Substitutions in a minibinder against a cyanobacterial DUF1830 protein

A tyrosine on a beta strand marks this site on a DUF1830 domain-containing protein from Cyanobacteriota. Around it lie hydrophobic side chains, a helix bearing glutamates and an acidic loop.

Target: MDLELSYKRYQLDIPRGIWQEFFAQLTDEHRGRLITVKQLDQELGDFNVLCQKPLFSITYDQPDHSNDLMVTVNRFLGTREAVYAHRIVSPQAVSIVTDEDGAIQSCTITDEDYAQTVISFQFQRLSPPGGF

Starting binder, 71 residues: NEEEEFEKRIKAIYEEAKKSGSILEGLKKLVKKFKIKKEEAKKLYAKTSDENLRDILAVVIYIIMKQEKEQ

Predicted complex (target, then binder):
């Protein structure tokens, strides 16, 4: 058995025409799942914007409106305090990384300044031993 | 040939899905209705130089992966 099959990943570019629907469905599937948001900047380097926070929503507002993408999280488990939001202005590209079952691992958004925002989805503990 | 016919089918499915109120839900239905094979979509995805077709195929592959998981 080839152990490398447990690490096979697919990078898929998501077309702009379906971003709004795509993120609405992604939100519905993963609301409450812990996410980490990193910003990758050529000048400032990599840094965490949000670390292991429960996903509330990811929404895209189309170009004839604000043309931005909003990542919103709850502050902490067991609290009702304000939903925190991270805004990505003028996104140019969206790609996702999935395993071979289509389970999302990360979503990368590239903006007009070529800065990248990486949303990492917490690994689910339902994985089988050794990836099979 | 079979690849050209498959490409035409993918494009036709996408155009039909665009007519619905939800492109993504339309694609989900049509991919299942026409029994689009994941492996054929992956092969064309790897070979095509048409960026629009590659983007459509990415969504189709994603949909099929998710549908297989749901049983």
């Amino acid at each position: 058995m080839d152990l490398e099959l447990s690490y096979k990943r697919y990078q898929l570019d998501i077309p702009r025409g379906i971003w709004q629907e795509f993120f609405a469905q992604l939100t519905d599937e993963h609301r409450g799942r812990l996410i980490t948001v990193k910003q990758l900047d050529q000048e400032l380097g990599d840094f965490n914007v949000l670390c292991q926070k429960p996903l509330f929503s990811i929404t895209y507002d189309q170009p004839d409106h604000s043309n931005d993408l909003m990542v919103t999280v709850n502050r902490f488990l067991g609290t009702r305090e304000a939903v925190y939001a991270h805004r990505i202005v003028s996104p140019q590209a969206v790609s996702i990384v999935t395993d071979e079952d289509g389970a999302i691992q990360s979503c990368t958004i590239t903006d007009e300044d070529y800065a990248q925002t990486v949303i990492s989805f917490q690994f689910q503990r339902l994985s089988p031993p050794g990836g099979f | 040939n079979e690849e050209e016919e498959f490409e035409k089918r993918i494009k036709a499915i996408y155009e039909e899905a665009k007519k619905s109120g939800s492109i993504l839900e339309g694609l989900k239905k049509l991919v299942k209705k026409f029994k689009i094979k994941k492996e054929e979509a992956k092969k064309l995805y790897a070979k095509t130089s048409d960026e629009n077709l590659r983007d459509i195929l990415a969504v189709v592959i994603y949909i099929i992966m998710k549908q297989e998981k749901e049983q």

All structures and substitution effects here come from computer prediction rather than measurement. Each trial modifies the best design so far, called the parent sequence.

Trial 1. The p.Tyr62His/p.Lys66Met variant is predicted to associate less readily than the parent sequence. In the parent's helix 4, Tyr62 rests against target Leu12, Phe22, Ile96 and Thr98, while Lys66 forms a salt bridge with target Glu29. The variant cannot be placed reliably, and either substitution could be responsible.

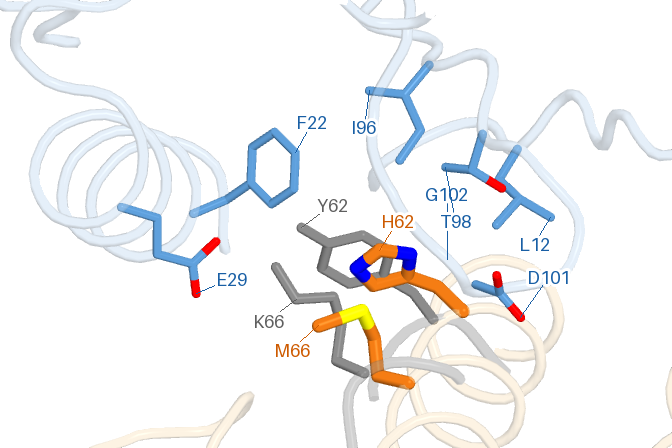
p.Tyr62His/p.Lys66Met, old side chains gray and new ones orange, with target Leu12, Phe22, Glu29, Ile96 and Thr98 in blue. The close-ups each come from a single predicted structure, whose polar contacts are dashed; a bond that most other predictions lack is treated as absent in the text.

Trial 2. If the binder takes on p.Lys66Glu, its predicted engagement is impaired. No dependable pose emerges, but a negative charge replacing the partner of target Glu29 plausibly turns attraction into repulsion.

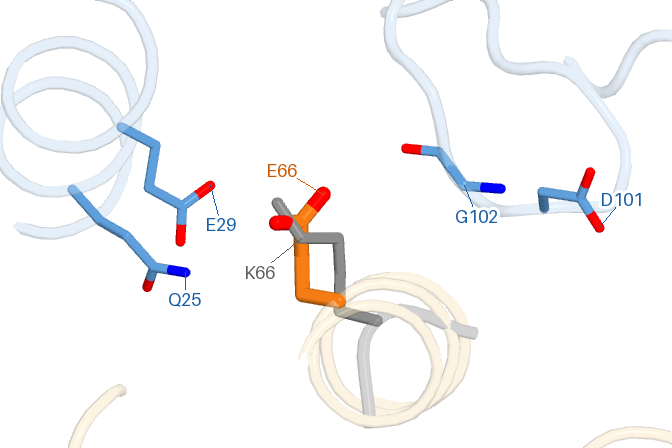
p.Lys66Glu with target Gln25, Glu29 and Asp101.

Trial 3. For p.Ala58Leu/p.Met65Glu, the computed verdict is a loss. On helix 4, Ala58 originally contacts target Leu12, and Met65 contacts target Tyr10 and Gly102. The new arrangement is uncertain; crowding at 58 or charge near the acidic loop could each contribute.

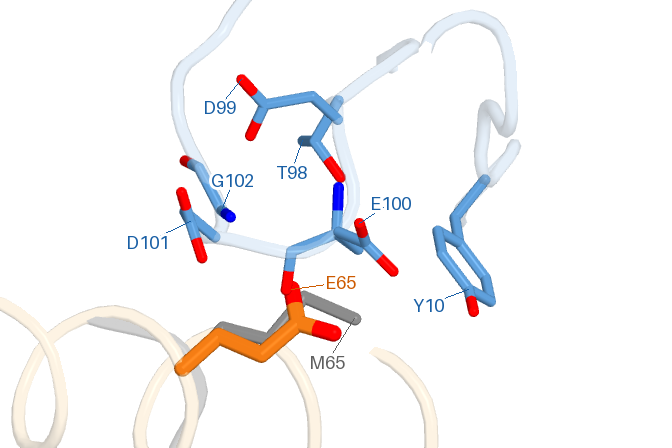
p.Met65Glu, overlaid on the parent pose, with target Tyr10 and Thr98 through Gly102.

Trial 4. Given p.Lys42Glu/p.Ala58Gly, predicted binding rises. Glu42, in helix 3, keeps the lysine's hydrogen bond and packing with target Tyr10, while Gly58 only grazes target Leu12 and Asp13. Binder Tyr45 and Ile61 now reach Leu12, and Tyr45 bonds to the Asp13 backbone. Removing a methyl group may let them approach, though neither substitution is isolated. Both carry forward.

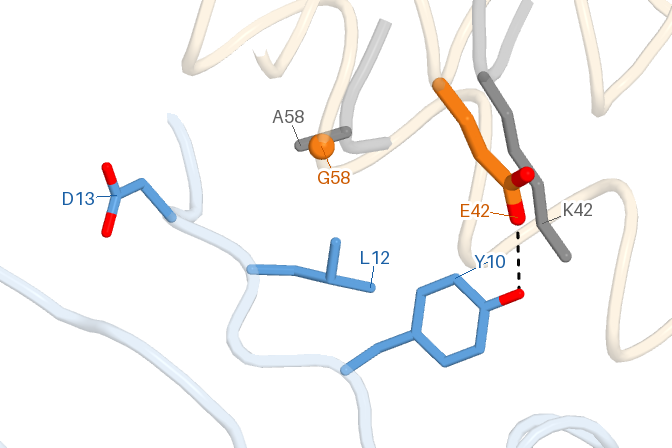
p.Lys42Glu/p.Ala58Gly with target Tyr10, Leu12 and Asp13.

Trial 5. Computationally, the binder carrying p.Ile23Val/p.Tyr62Glu compares very unfavorably with the parent sequence. Ile23, starting helix 2, normally touches target Ile18 and bonds through its backbone to target Glu21. No reliable pose results. A carboxylate seems ill suited to the largely nonpolar surface under Tyr62, but the valine may also matter.

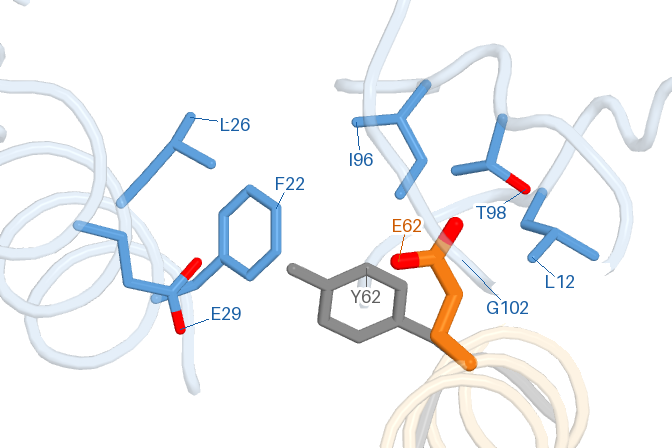
p.Tyr62Glu, overlaid on the parent pose, with target Phe22, Ile96 and Thr98.

Trial 6. With p.Val59Tyr, modelled binding is much weaker than the parent's. The ring on helix 4 retains valine's contacts with target Pro15 and Ile18 and adds Ile14 and Phe22, yet binder Tyr45 loses its bond to the target Asp13 backbone. The extra bulk may wedge the partners apart.

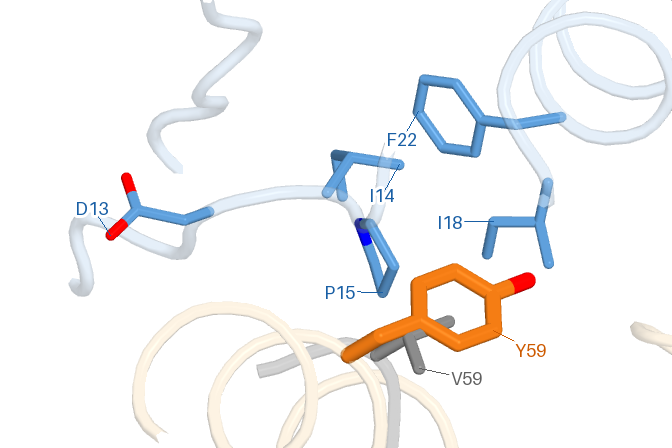
p.Val59Tyr with target Ile14, Pro15, Ile18 and Phe22.

Trial 7. The p.Lys66Gln variant is expected to associate less readily. Glutamine hydrogen-bonds to the target Gly102 backbone but gives up the Glu29 salt bridge, and binder Met65 loses touch with target Glu100. Together with trial 2, this suggests that the positive charge matters.

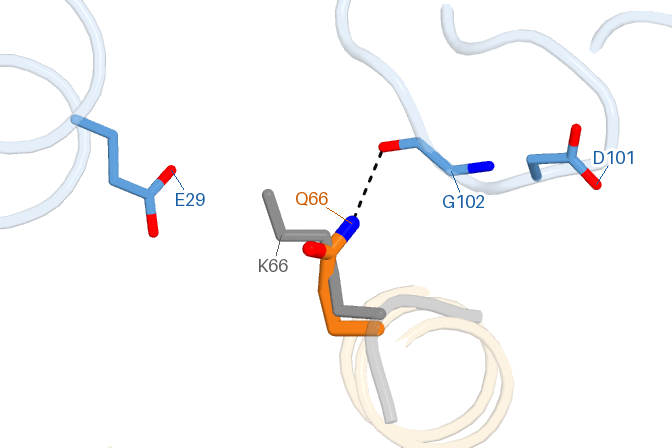
p.Lys66Gln with target Glu29, Asp101 and Gly102.

Trial 8. Introducing p.Glu25Lys impairs predicted engagement. Binder Glu25, in helix 2, hydrogen-bonds to target Gln25, whereas lysine merely brushes target Glu21. Opposite charges nearby apparently do not replace a well-placed hydrogen bond.

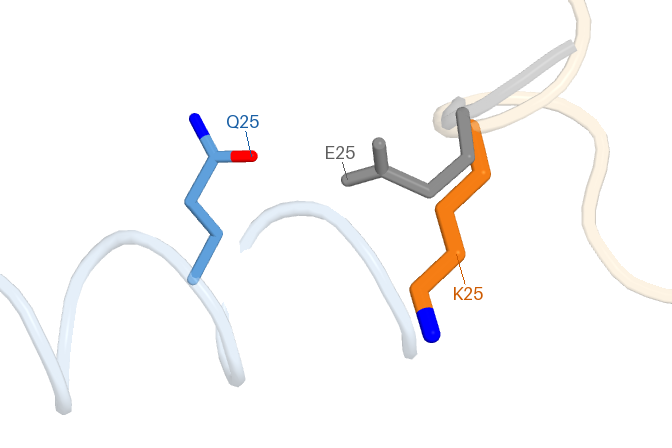
p.Glu25Lys with target Gln25.

Trial 9. For p.Leu24Val/p.Lys28Glu, the computed verdict is a large loss. In the parent's helix 2, Leu24 lies against target Glu21 and Gln25, and Lys28 hydrogen-bonds to Gln25. The variant's placement is unresolved, so shorter reach and reversed charge both remain possible causes.

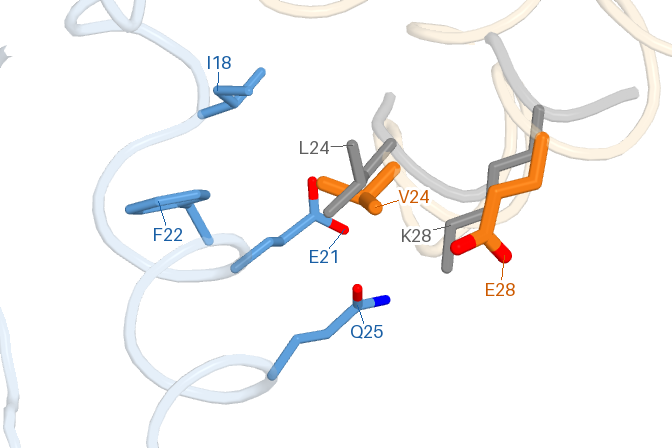
p.Leu24Val/p.Lys28Glu with target Glu21, Phe22 and Gln25.

Trial 10. Given p.Ile61Phe/p.Met65Ile, predicted binding stays about level. Binder position 61, in helix 4, trades target Leu12 for Tyr10, while Ile65 keeps Tyr10 and Gly102 and swaps Glu100 for Asp101. Binder Tyr62 gains target Leu12 as Tyr45 loses it, and binder Glu42 leaves Tyr10. These shifts may cancel, and the parent sequence stays.

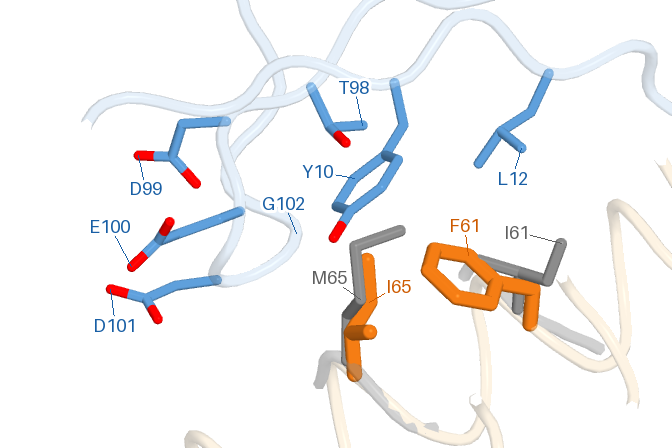
p.Ile61Phe/p.Met65Ile with target Tyr10, Leu12, Asp101 and Gly102.

Trial 11. In the calculation, p.Glu25Pro/p.Tyr45Phe compares very unfavorably with the parent sequence, and no trustworthy pose appears. Phenylalanine lacks the hydroxyl available to helix 3's Tyr45 for bonding to the target Gln11 and Asp13 backbone. Proline cannot supply Glu25's bond to target Gln25. Their separate costs are unknown.

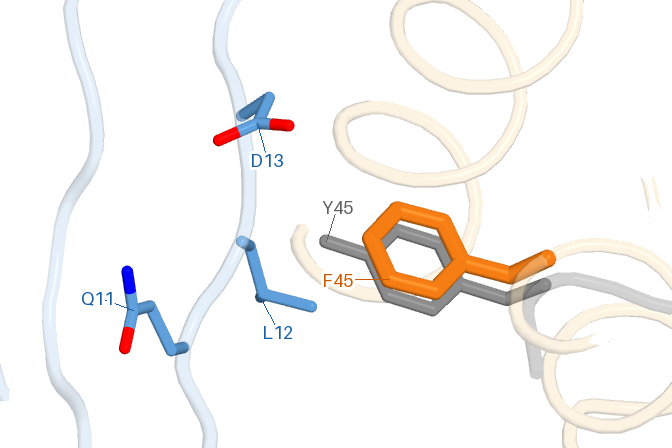
p.Tyr45Phe with target Gln11, Leu12 and Asp13.

Trial 12. With p.Met65Leu, modelled binding is much stronger than the parent's. Leucine keeps target Tyr10 and Gly102 and drops Glu100, while binder Glu42 gains a salt bridge to target Lys8. A compact, less flexible side chain may seat better, though the contacts only partly explain so large an effect. Leu65 carries forward.

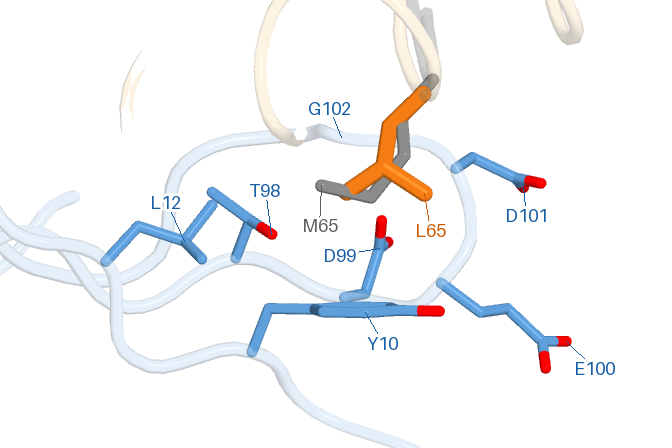
p.Met65Leu with target Tyr10, Glu100 and Gly102.

Trial 13. The p.Asp55Asn variant is predicted to associate about as readily as the parent sequence. This helix 4 position still contacts target Ile14 and Pro15, and binder Tyr14 gains Pro15. Removing the like charge beside target Asp13 brings no evident benefit, so that repulsion may be minor. Asp55 stays.

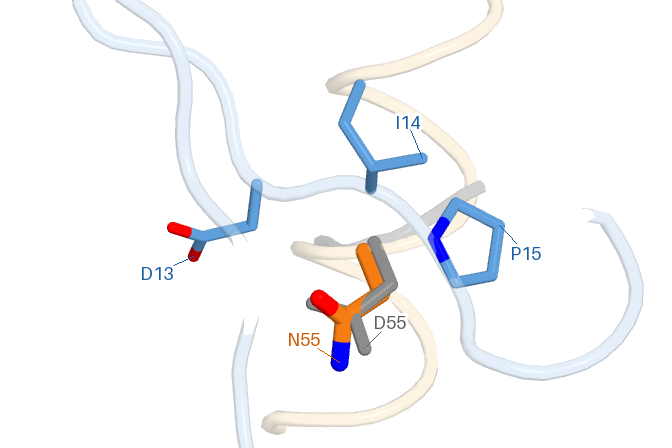
p.Asp55Asn with target Asp13, Ile14 and Pro15.

Trial 14. If the binder takes on p.Tyr45Ile/p.Asp55Tyr, its predicted engagement is severely impaired. Ile45 makes no lasting contact, forfeiting tyrosine's hydrogen bonds and its packing against target Leu12. Tyr55 rests on target Asp13 and Pro15 but leaves Ile14. Losing Tyr45 is the likelier cause, though it is not isolated.

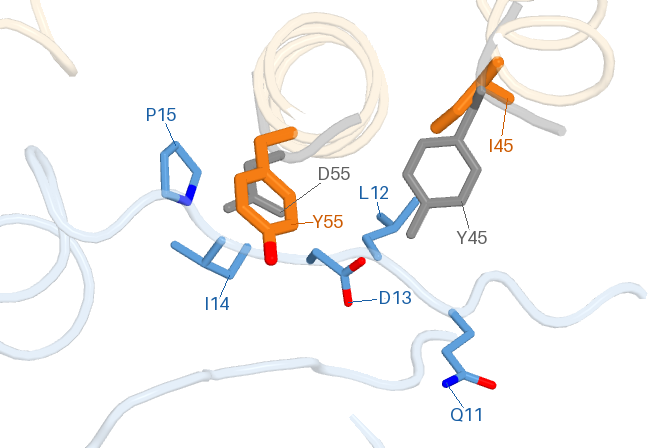
p.Tyr45Ile/p.Asp55Tyr with target Gln11 through Pro15.

Trial 15. For p.Ser22His, the computed verdict is a large loss. Binder Ser22, in the loop before helix 2, hydrogen-bonds to target Glu21, which histidine hardly reaches. Binder Glu25 gains a backbone bond to Glu21, but binder Asp55 loses target Ile14. A small hydroxyl group probably fits this junction better than a ring.

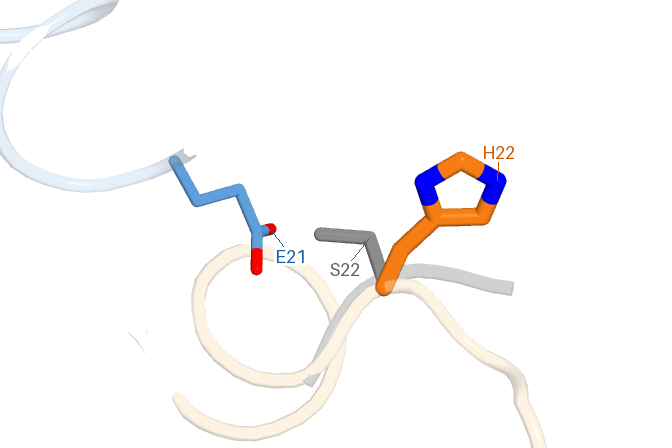
p.Ser22His with target Glu21.

Trial 16. Given p.Gly58Leu/p.Leu65Glu, predicted binding drops sharply, with no dependable pose. As in trial 3, bulk near target Leu12 arrives together with charge in place of nonpolar packing on target Tyr10 and Gly102, so the blame cannot be divided.

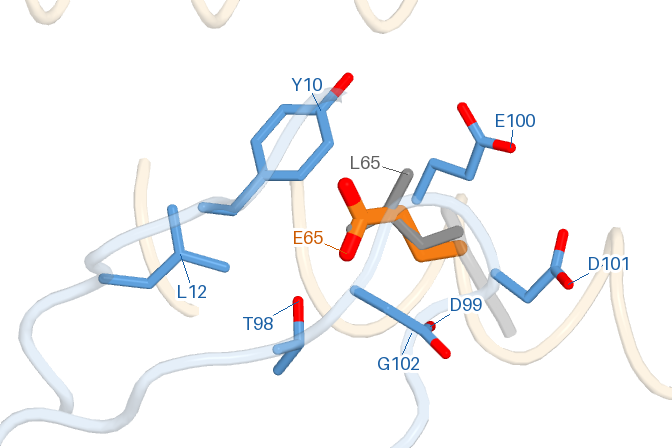
p.Leu65Glu, overlaid on the parent pose, with target Tyr10 and Thr98 through Gly102.

Trial 17. Computationally, the binder carrying p.Leu65Tyr compares very unfavorably with the parent sequence. Its position is uncertain, but the space leucine fills between target Tyr10 and Gly102 may be too tight for a large, rigid ring.

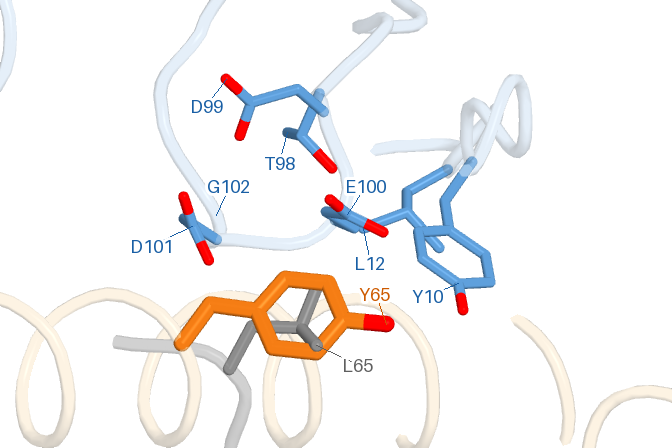
p.Leu65Tyr with target Tyr10, Leu12 and Gly102.

Trial 18. With p.Glu42Asp, modelled binding is much weaker. Aspartate loses the salt bridge to target Lys8 and scarcely contacts Tyr10, which hydrogen-bonds to binder Lys38 instead. The charge is unchanged, and the longer lysine also reached Tyr10, so length is the likely issue.

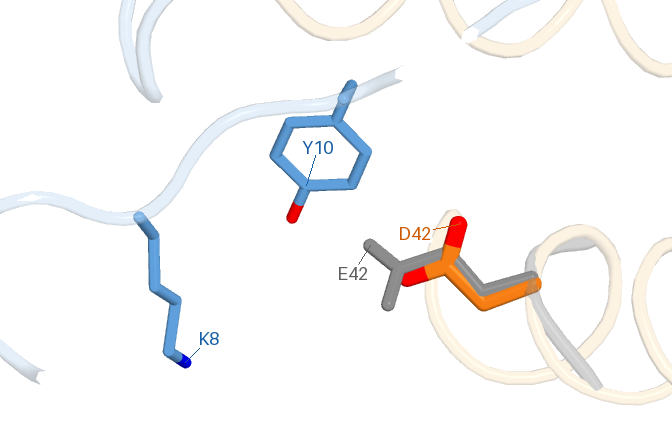
p.Glu42Asp with target Lys8 and Tyr10.

Trial 19. The p.Ile23Pro variant is predicted to associate more readily. Proline keeps the contact with target Ile18 but, lacking an amide hydrogen, loses the backbone bond to Glu21. Binder Glu25 makes one instead, binder Leu24 gains target Phe22, and binder Tyr14 gains target Pro15. Proline often suits a helix's first position and may steady this one. It is kept.

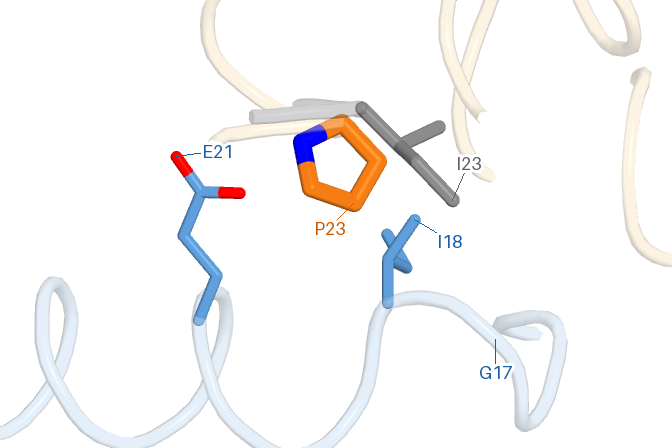
p.Ile23Pro with target Gly17, Ile18 and Glu21.

The best design is p.Ile23Pro/p.Lys42Glu/p.Ala58Gly/p.Met65Leu, predicted to bind far better than the starting binder, with a confidently modelled interface.

Final binder: NEEEEFEKRIKAIYEEAKKSGSPLEGLKKLVKKFKIKKEEAEKLYAKTSDENLRDILGVVIYIILKQEKEQ

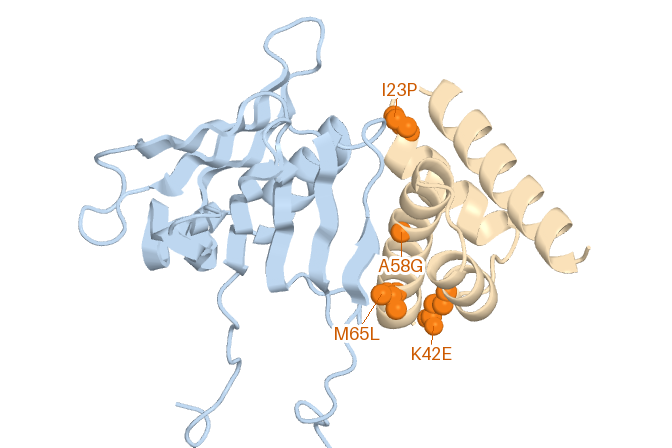
The final complex, target pale blue and binder pale orange, with side chains that differ from the start as orange spheres.

Along the target's strand, the predictions favor binder Glu42, long enough to reach Lys8 and Tyr10, and binder Tyr45, hydrogen-bonding to the Gln11 and Asp13 backbone. In helix 4 they favor a compact Val59 against target Pro15 and Ile18, Leu65 between target Tyr10 and Gly102, and a positive Lys66 facing target Glu29. Gly58 and the aromatic Tyr62, over target Phe22, Ile96 and Thr98, also appear suitable, although evidence for them, as for Tyr45, comes from paired substitutions.

Around helix 2, the predictions favor a small Ser22 near target Glu21, Pro23 against target Ile18, and Glu25 bonding to target Gln25, supported by binder Leu24 and Lys28. Binder position 55 accepts aspartate or asparagine. They disfavor tyrosine at binder positions 59 and 65, histidine at 22, lysine at 25, a shorter acid at 42 and loss of the positive charge at 66.